Scientist: The target is an HTH cro/C1-type domain-containing protein from Eubacteriales, possibly just one domain of it: MMNYAGLDKELLLERAGEFIVNARKKNGITQEGLLRLIDKGCNLNMDRNTLSLIERGRVATNWLNLMVIQHVLGFSFDDFINFVTNPDS

The starting design is a 90-residue minibinder: MNYSSMEKVYLLSKYGRDNIEKALKIFSAFKKTGGKTLEEFEEYIKKLGEENPDKKEDAEKALKVVEFSKELGMSLEEFRKQALMVILLQ

Computed backbone of the complex, before any changes:
Amino acid sequence: MMNYAGLDKELLLERAGEFIVNARKKNGITQEGLLRLIDKGCNLNMDRNTLSLIERGRVATNWLNLMVIQHVLGFSFDDFINFVTNPDS
Amino acid sequence: MNYSSMEKVYLLSKYGRDNIEKALKIFSAFKKTGGKTLEEFEEYIKKLGEENPDKKEDAEKALKVVEFSKELGMSLEEFRKQALMVILLQ
């Protein structure tokens, strides 16, 4: 597995999922609630299994999914980037 | 031009995963030398390719990415973060 400046892809995936879970819980909503808000606010029907896999760090978030999640949850991309790329934070 | 962090990640992604991975691999070696700036990283890559014919192609791929990152005004740390995001997002 390639080491990217002290990180591997699996750790990046895990931290991305962790950030999203924390942001969702800070908004006080369930996974189903987030899916409904994405559909209503972004006109996108995200698959329930996809959100679950992203949150558990099992699949990479694609650009579209990250953008709609960020739009609904309102977190800063800078905060997301810093959390994901700094494993000791 | 002022680009957001995510716009910078998107623009870097256009160089392709292979070019980004080459730059990050060389970055790991560069950090072991105690290097601190993107300009020092760029010089490190140039020297690597000039002194090591077997690494010249990889150095050229990485150099394109780093030259673009300099054009966007990235620091070394910003380059690290942005390049890692390219790896994460495909």

Where do they meet?

Colleague: Binder helix 5 lies against the target's L12, L13, A16, F80, I81 and T85 and reaches nearby loops. Helix 1 covers the target's W63, and helix 2 meets its Y4 and A5. All structures and binding changes here are computed, with none confirmed by measurement.

Scientist: Is binding impaired by swapping the binder's F to Y at position 27 and K to E at 32?

Colleague: No, it's predicted to stay about the same. Either ring at 27 rests on the target's A5, and neither residue at 32 makes steady contact. The starting design remains the working design.

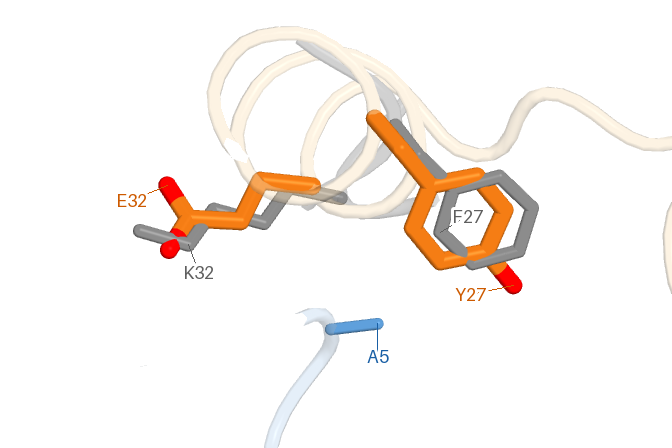
F to Y at 27 and K to E at 32, with target A5; old side chains are gray, new ones orange and target residues blue. In every panel, a dashed line is a polar contact in that particular model; the text follows the consensus of the predictions, so the two can differ.

Scientist: How would you classify Y to R at position 10 with K to R at 81?

Colleague: Predicted binding decreases, so both are dropped. R10 still lies on the target's W63, though perhaps less snugly than a ring. R81 keeps the hydrogen bond to target N82 and contact with I81, but loses target T85, which the binder's R80 picks up. Either swap could be responsible.

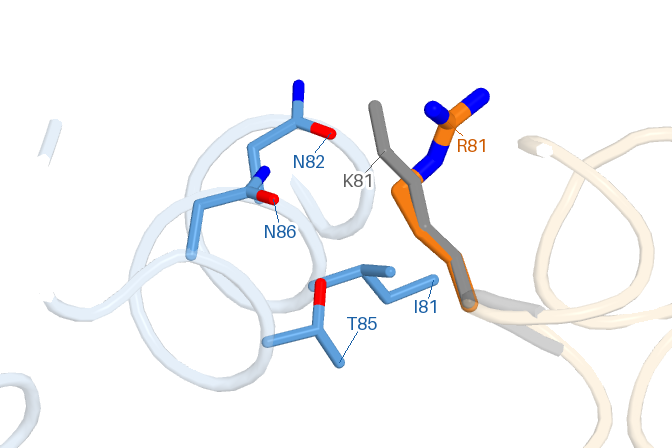
K to R at 81, with target I81, N82, T85 and N86.

Scientist: Is R to E at position 17 with K to L at 81 worth it?

Colleague: Probably not; binding is predicted to fall sharply, with no reliable placement of the binder. Removing R17's positive charge near the target's K9 sounds helpful, but leucine at 81 cannot hydrogen-bond to target N82. Without a dependable structure, the cause stays open.

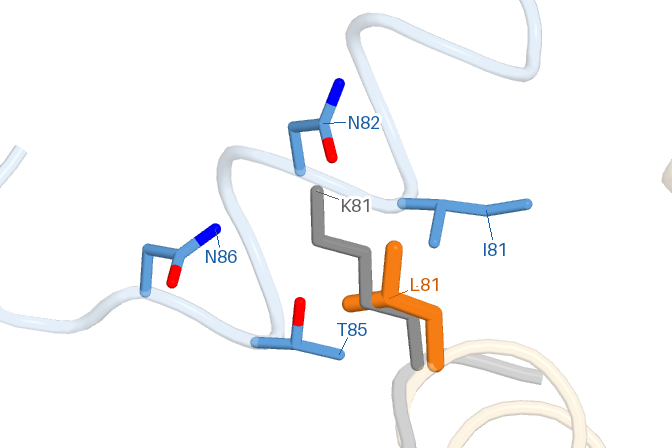
K to L at 81, with target I81, N82, T85 and N86.

Scientist: What happens to complex formation with R to K at position 80 and K to R at 81?

Colleague: It's predicted to be strongly disfavoured. R81 keeps lysine's contacts this time. K80 still touches the target's A5 but loses the hydrogen bonds to its T85 backbone and N86. That suggests arginine's branched, multi-donor tip matters at 80, beyond its charge.

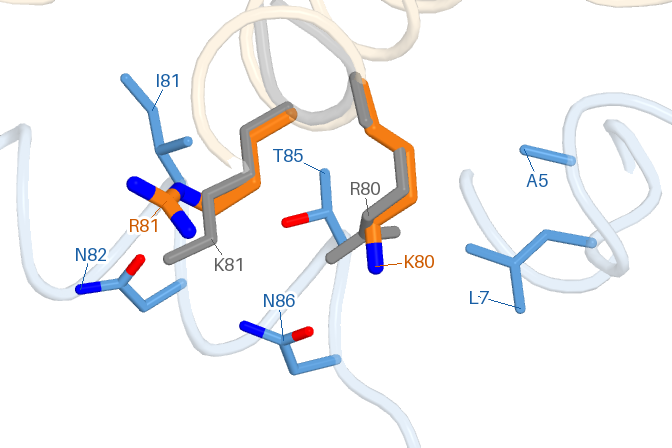
R to K at 80 and K to R at 81, with target A5, L7, I81, N82, T85 and N86.

Scientist: Does binding suffer with F to K at position 27 and M to V at 85?

Colleague: Yes, it's predicted to weaken. K27 leaves the target's A5, and the shorter V85 keeps target I81 but no longer reaches F80. Lost nonpolar packing may explain it, even though the binder's V9 gains target F77.

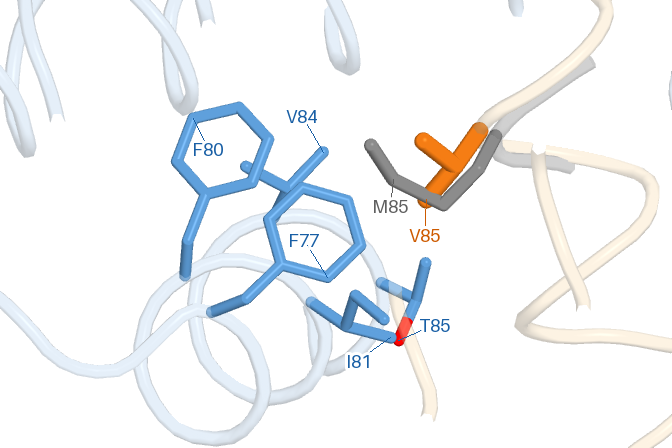
M to V at 85, with target F77, F80, I81, V84 and T85.

Scientist: Do S to M at position 13 and K to I at 31 raise binding, lower it or leave it unchanged?

Colleague: They raise it, in the prediction, and both enter the working design. Position 13 only grazes the target's W63 before and after, and 31 has no steady contact either way. The binder's I87 gains a backbone hydrogen bond to target K9, but the swapped residues' own contacts don't explain the gain.

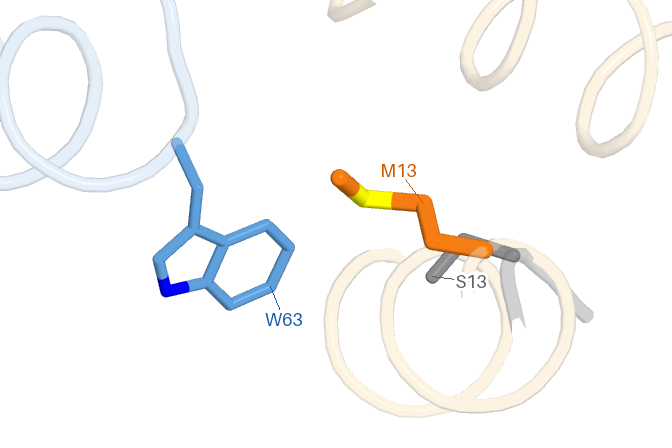
S to M at 13, with target W63.

Scientist: I'm thinking about S to T at position 5 and E to K at 21. Worthwhile?

Colleague: Probably not; weaker binding is expected. T5 keeps serine's hydrogen bond to the target's D78 and adds packing on its F77 and I81. However, K21 gives up glutamate's hydrogen bond and packing with target Y4, and the binder's I87 loses its bond to target K9. Those losses may outweigh the added packing.

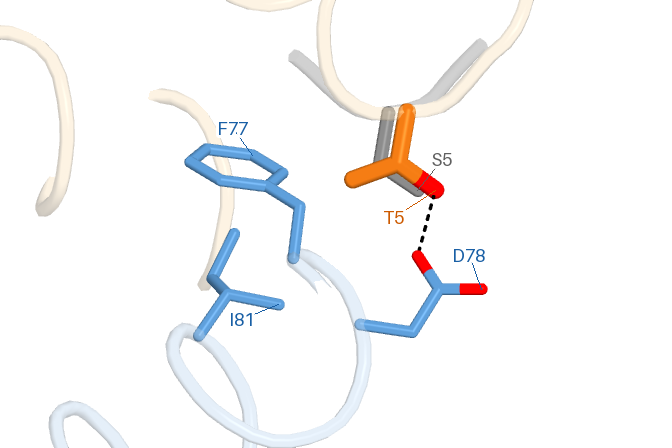
S to T at 5, with target F77, D78 and I81.

Scientist: Predict the outcome of R to E at position 80 with Q to R at 90.

Colleague: Complex formation is predicted to be heavily disfavoured. E80 touches the target's Y4 but loses both of arginine's hydrogen bonds. In the binder's tail, R90 trades a backbone bond to target K9 for one to T61, plus contact with A60. The binder's E21 also leaves target Y4. As with lysine at 80, the missing arginine bonds are a plausible cause.

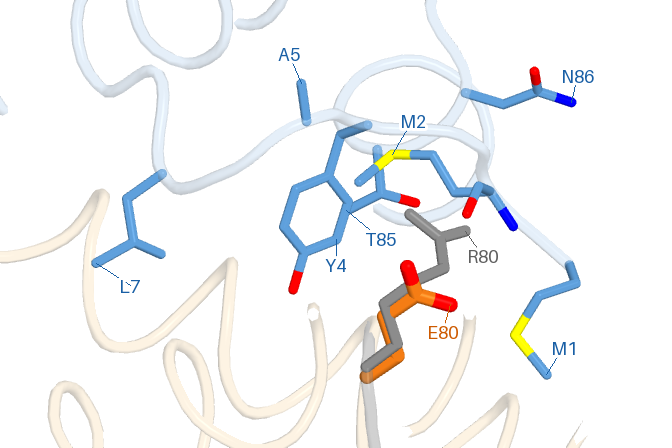
R to E at 80, with target M1, M2, Y4, A5, L7, T85 and N86.

Scientist: Is binding impaired by M to W at position 6 and K to Y at 81?

Colleague: Yes, severely in the prediction, and no credible complex emerges. The flexible M6 fits among the target's W63, M67, F77 and I81, while K81 bonds to target N82. Bulky rings may not fit these places, but I can't separate the two swaps.

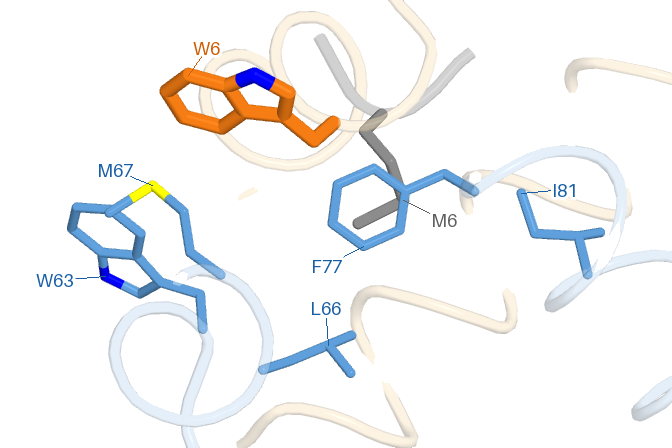
M to W at 6, with target W63, L66, M67, F77 and I81.

Scientist: How would you class E to A at position 21 with L to S at 89?

Colleague: As a large predicted decrease, again with the binder's placement uncertain. Alanine cannot make E21's hydrogen bond to the target's Y4. Small, polar serine probably can't fill L89's place against target T61, N62, W63 and L66.

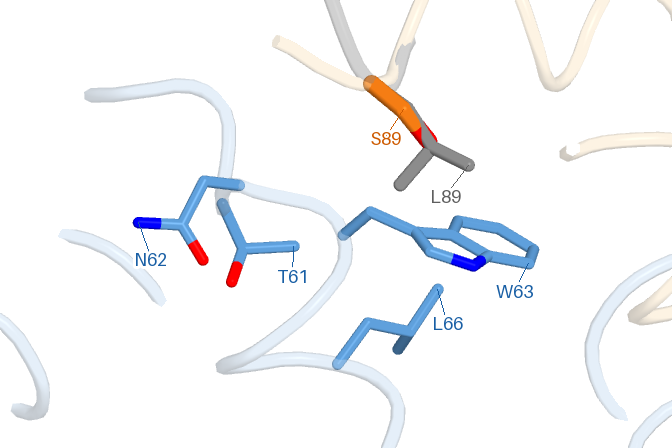
L to S at 89, with target T61, N62, W63 and L66.

Scientist: Would E to A at position 77 and L to F at 84 pay off?

Colleague: Probably not; a steep fall in binding is predicted. E77 only brushes the target's N86, and A77 has no steady contact. F84 adds target L7 and L12 to leucine's Y4 and T85. Yet the binder's R80 loses its bond to target N86, and its I87 loses target Y4 and K9. The ring may displace its neighbours, or E77 may have been positioning R80.

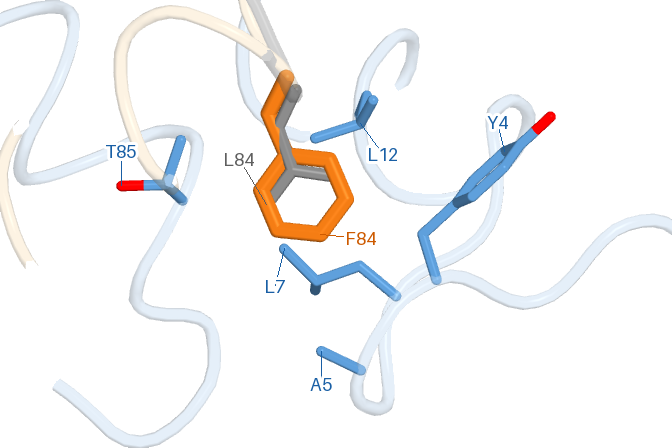
L to F at 84, with target Y4, A5, L7, L12 and T85.

Scientist: What about complex formation with E to M at position 77 and L to M at 89?

Colleague: It's predicted to be far less favourable. M89 keeps the target's W63 and L66 but loses T61 and N62. M77 makes no steady contact, and the binder's R80 again loses target N86. That repeat hints that E77 supports the arginine, although neither variant isolates it.

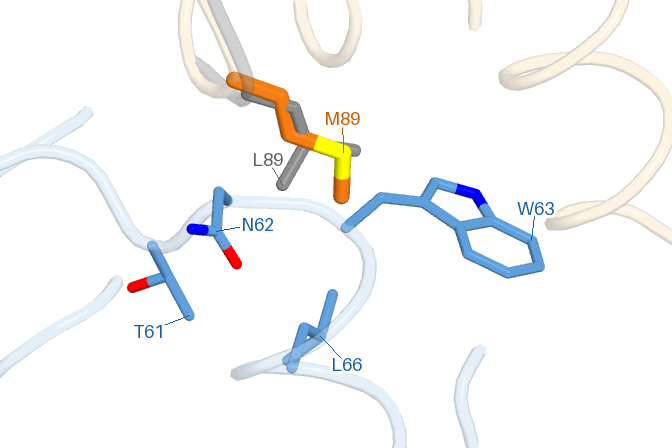
L to M at 89, with target T61, N62, W63 and L66.

Scientist: Do Y to F at position 10 and F to L at 27 hurt binding?

Colleague: Yes, a large loss is predicted. F10 still meets the target's W63, and L27 its A5. The binder's I87 loses its bond to target K9, while its S28 and Q90 gain contacts. These shifts don't account for so large a drop.

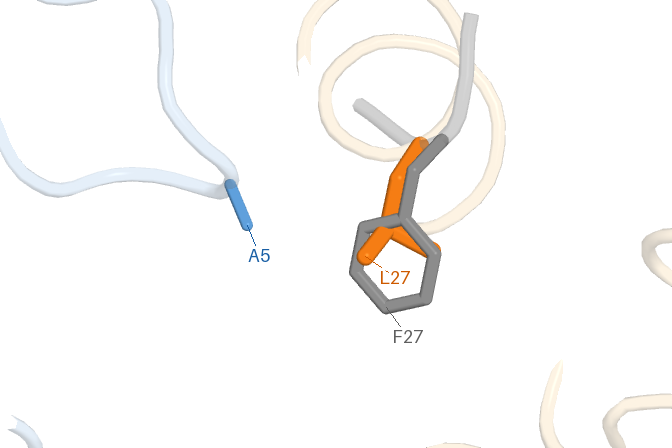
F to L at 27, with target A5.

Scientist: Classify E to M at position 77 with M to Q at 85.

Colleague: Predicted binding is greatly decreased, and no trustworthy arrangement is found. Glutamine would put a polar amide where methionine meets the target's nonpolar F80 and I81, which is probably costly. Losing E77 may contribute too.

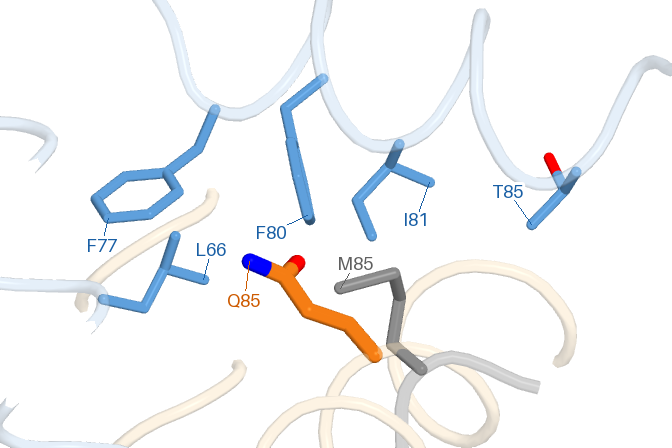
M to Q at 85, with target L66, F77, F80, I81 and T85.

Scientist: Is F to Y at position 27 with M to I at 85 worth having?

Colleague: Probably, yes. A gain in binding is predicted, and both join the working design. Y27 loses steady contact with the target's A5. I85 gives up target F80 but keeps I81 and adds V84 and T85. Since Y27 appeared in a neutral variant earlier, isoleucine is the likelier contributor, though that isn't proven. Valine at 85 reached only target I81, so the extra carbon may matter.

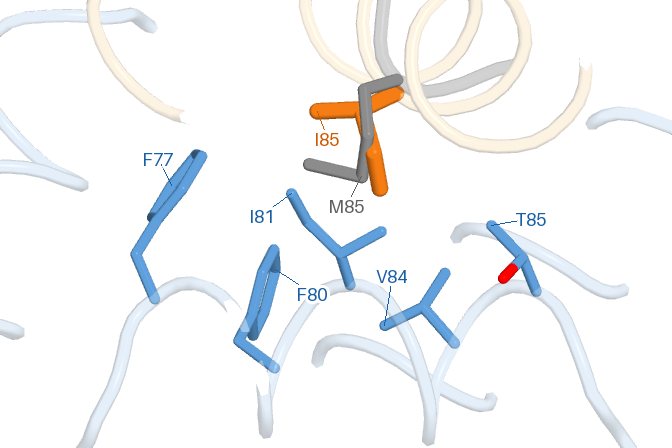
M to I at 85, with target F77, F80, I81, V84 and T85.

Scientist: What do you expect from L to M at position 84 and I to R at 87?

Colleague: Complex formation is predicted to be much less favourable, so neither stays. M84 keeps leucine's contacts with the target's Y4, L7, L12 and T85 and adds G6. R87 bonds to the backbone of target L7 but abandons isoleucine's packing on L12. One polar bond may be poor compensation for that hydrophobic contact.

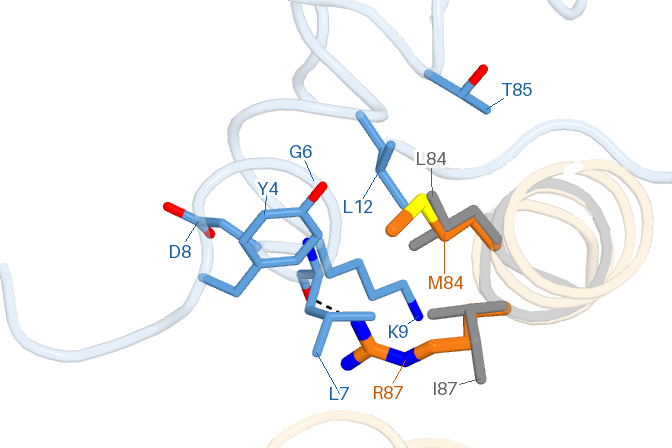
L to M at 84 and I to R at 87, with target Y4, G6, L7, D8, K9, L12 and T85.

Scientist: Which design comes out best overall?

Colleague: The one carrying S to M at 13, F to Y at 27, K to I at 31 and M to I at 85. It's predicted to bind far better than the start, with a confidently modelled interface in which M13 now rests against the target's W63.

Its sequence is: MNYSSMEKVYLLMKYGRDNIEKALKIYSAFIKTGGKTLEEFEEYIKKLGEENPDKKEDAEKALKVVEFSKELGMSLEEFRKQALIVILLQ

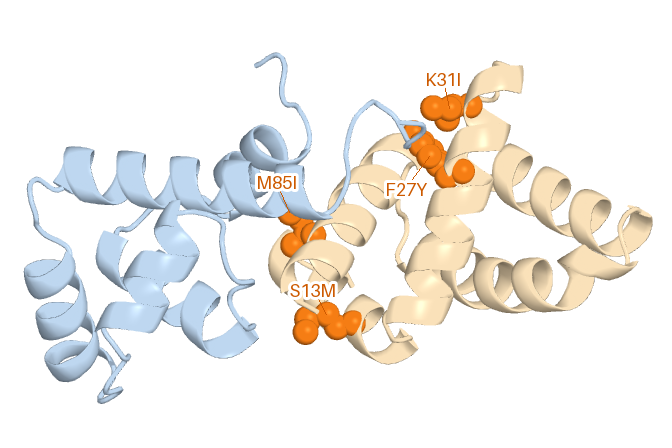
The final complex, with the target pale blue, the binder pale orange and side chains that differ from the start as orange spheres.

Scientist: So what does this target want from a binder?

Colleague: The predictions favour a hydrophobic face on helix 5. The binder's L84 and I87 cover target L12, its I85 covers target I81, V84 and T85, and its L89 meets target T61 and W63. Binder L88, never varied, lies on target L12, L13, A16 and F80.

Beside that face, they favour arginine at 80, bonding to the target's T85 backbone and N86, and lysine at 81, bonding to target N82. Glutamate at 77 may support that arginine. On helix 1, the binder's M6, V9, Y10 and M13 gather around target W63, while its S5 bonds to target D78.

They argue against replacing the binder's R80, putting polar residues at 85, 87 or 89, and adding bulky rings at 6, 81 or 84. Because the swaps come in pairs, each preference is an inference.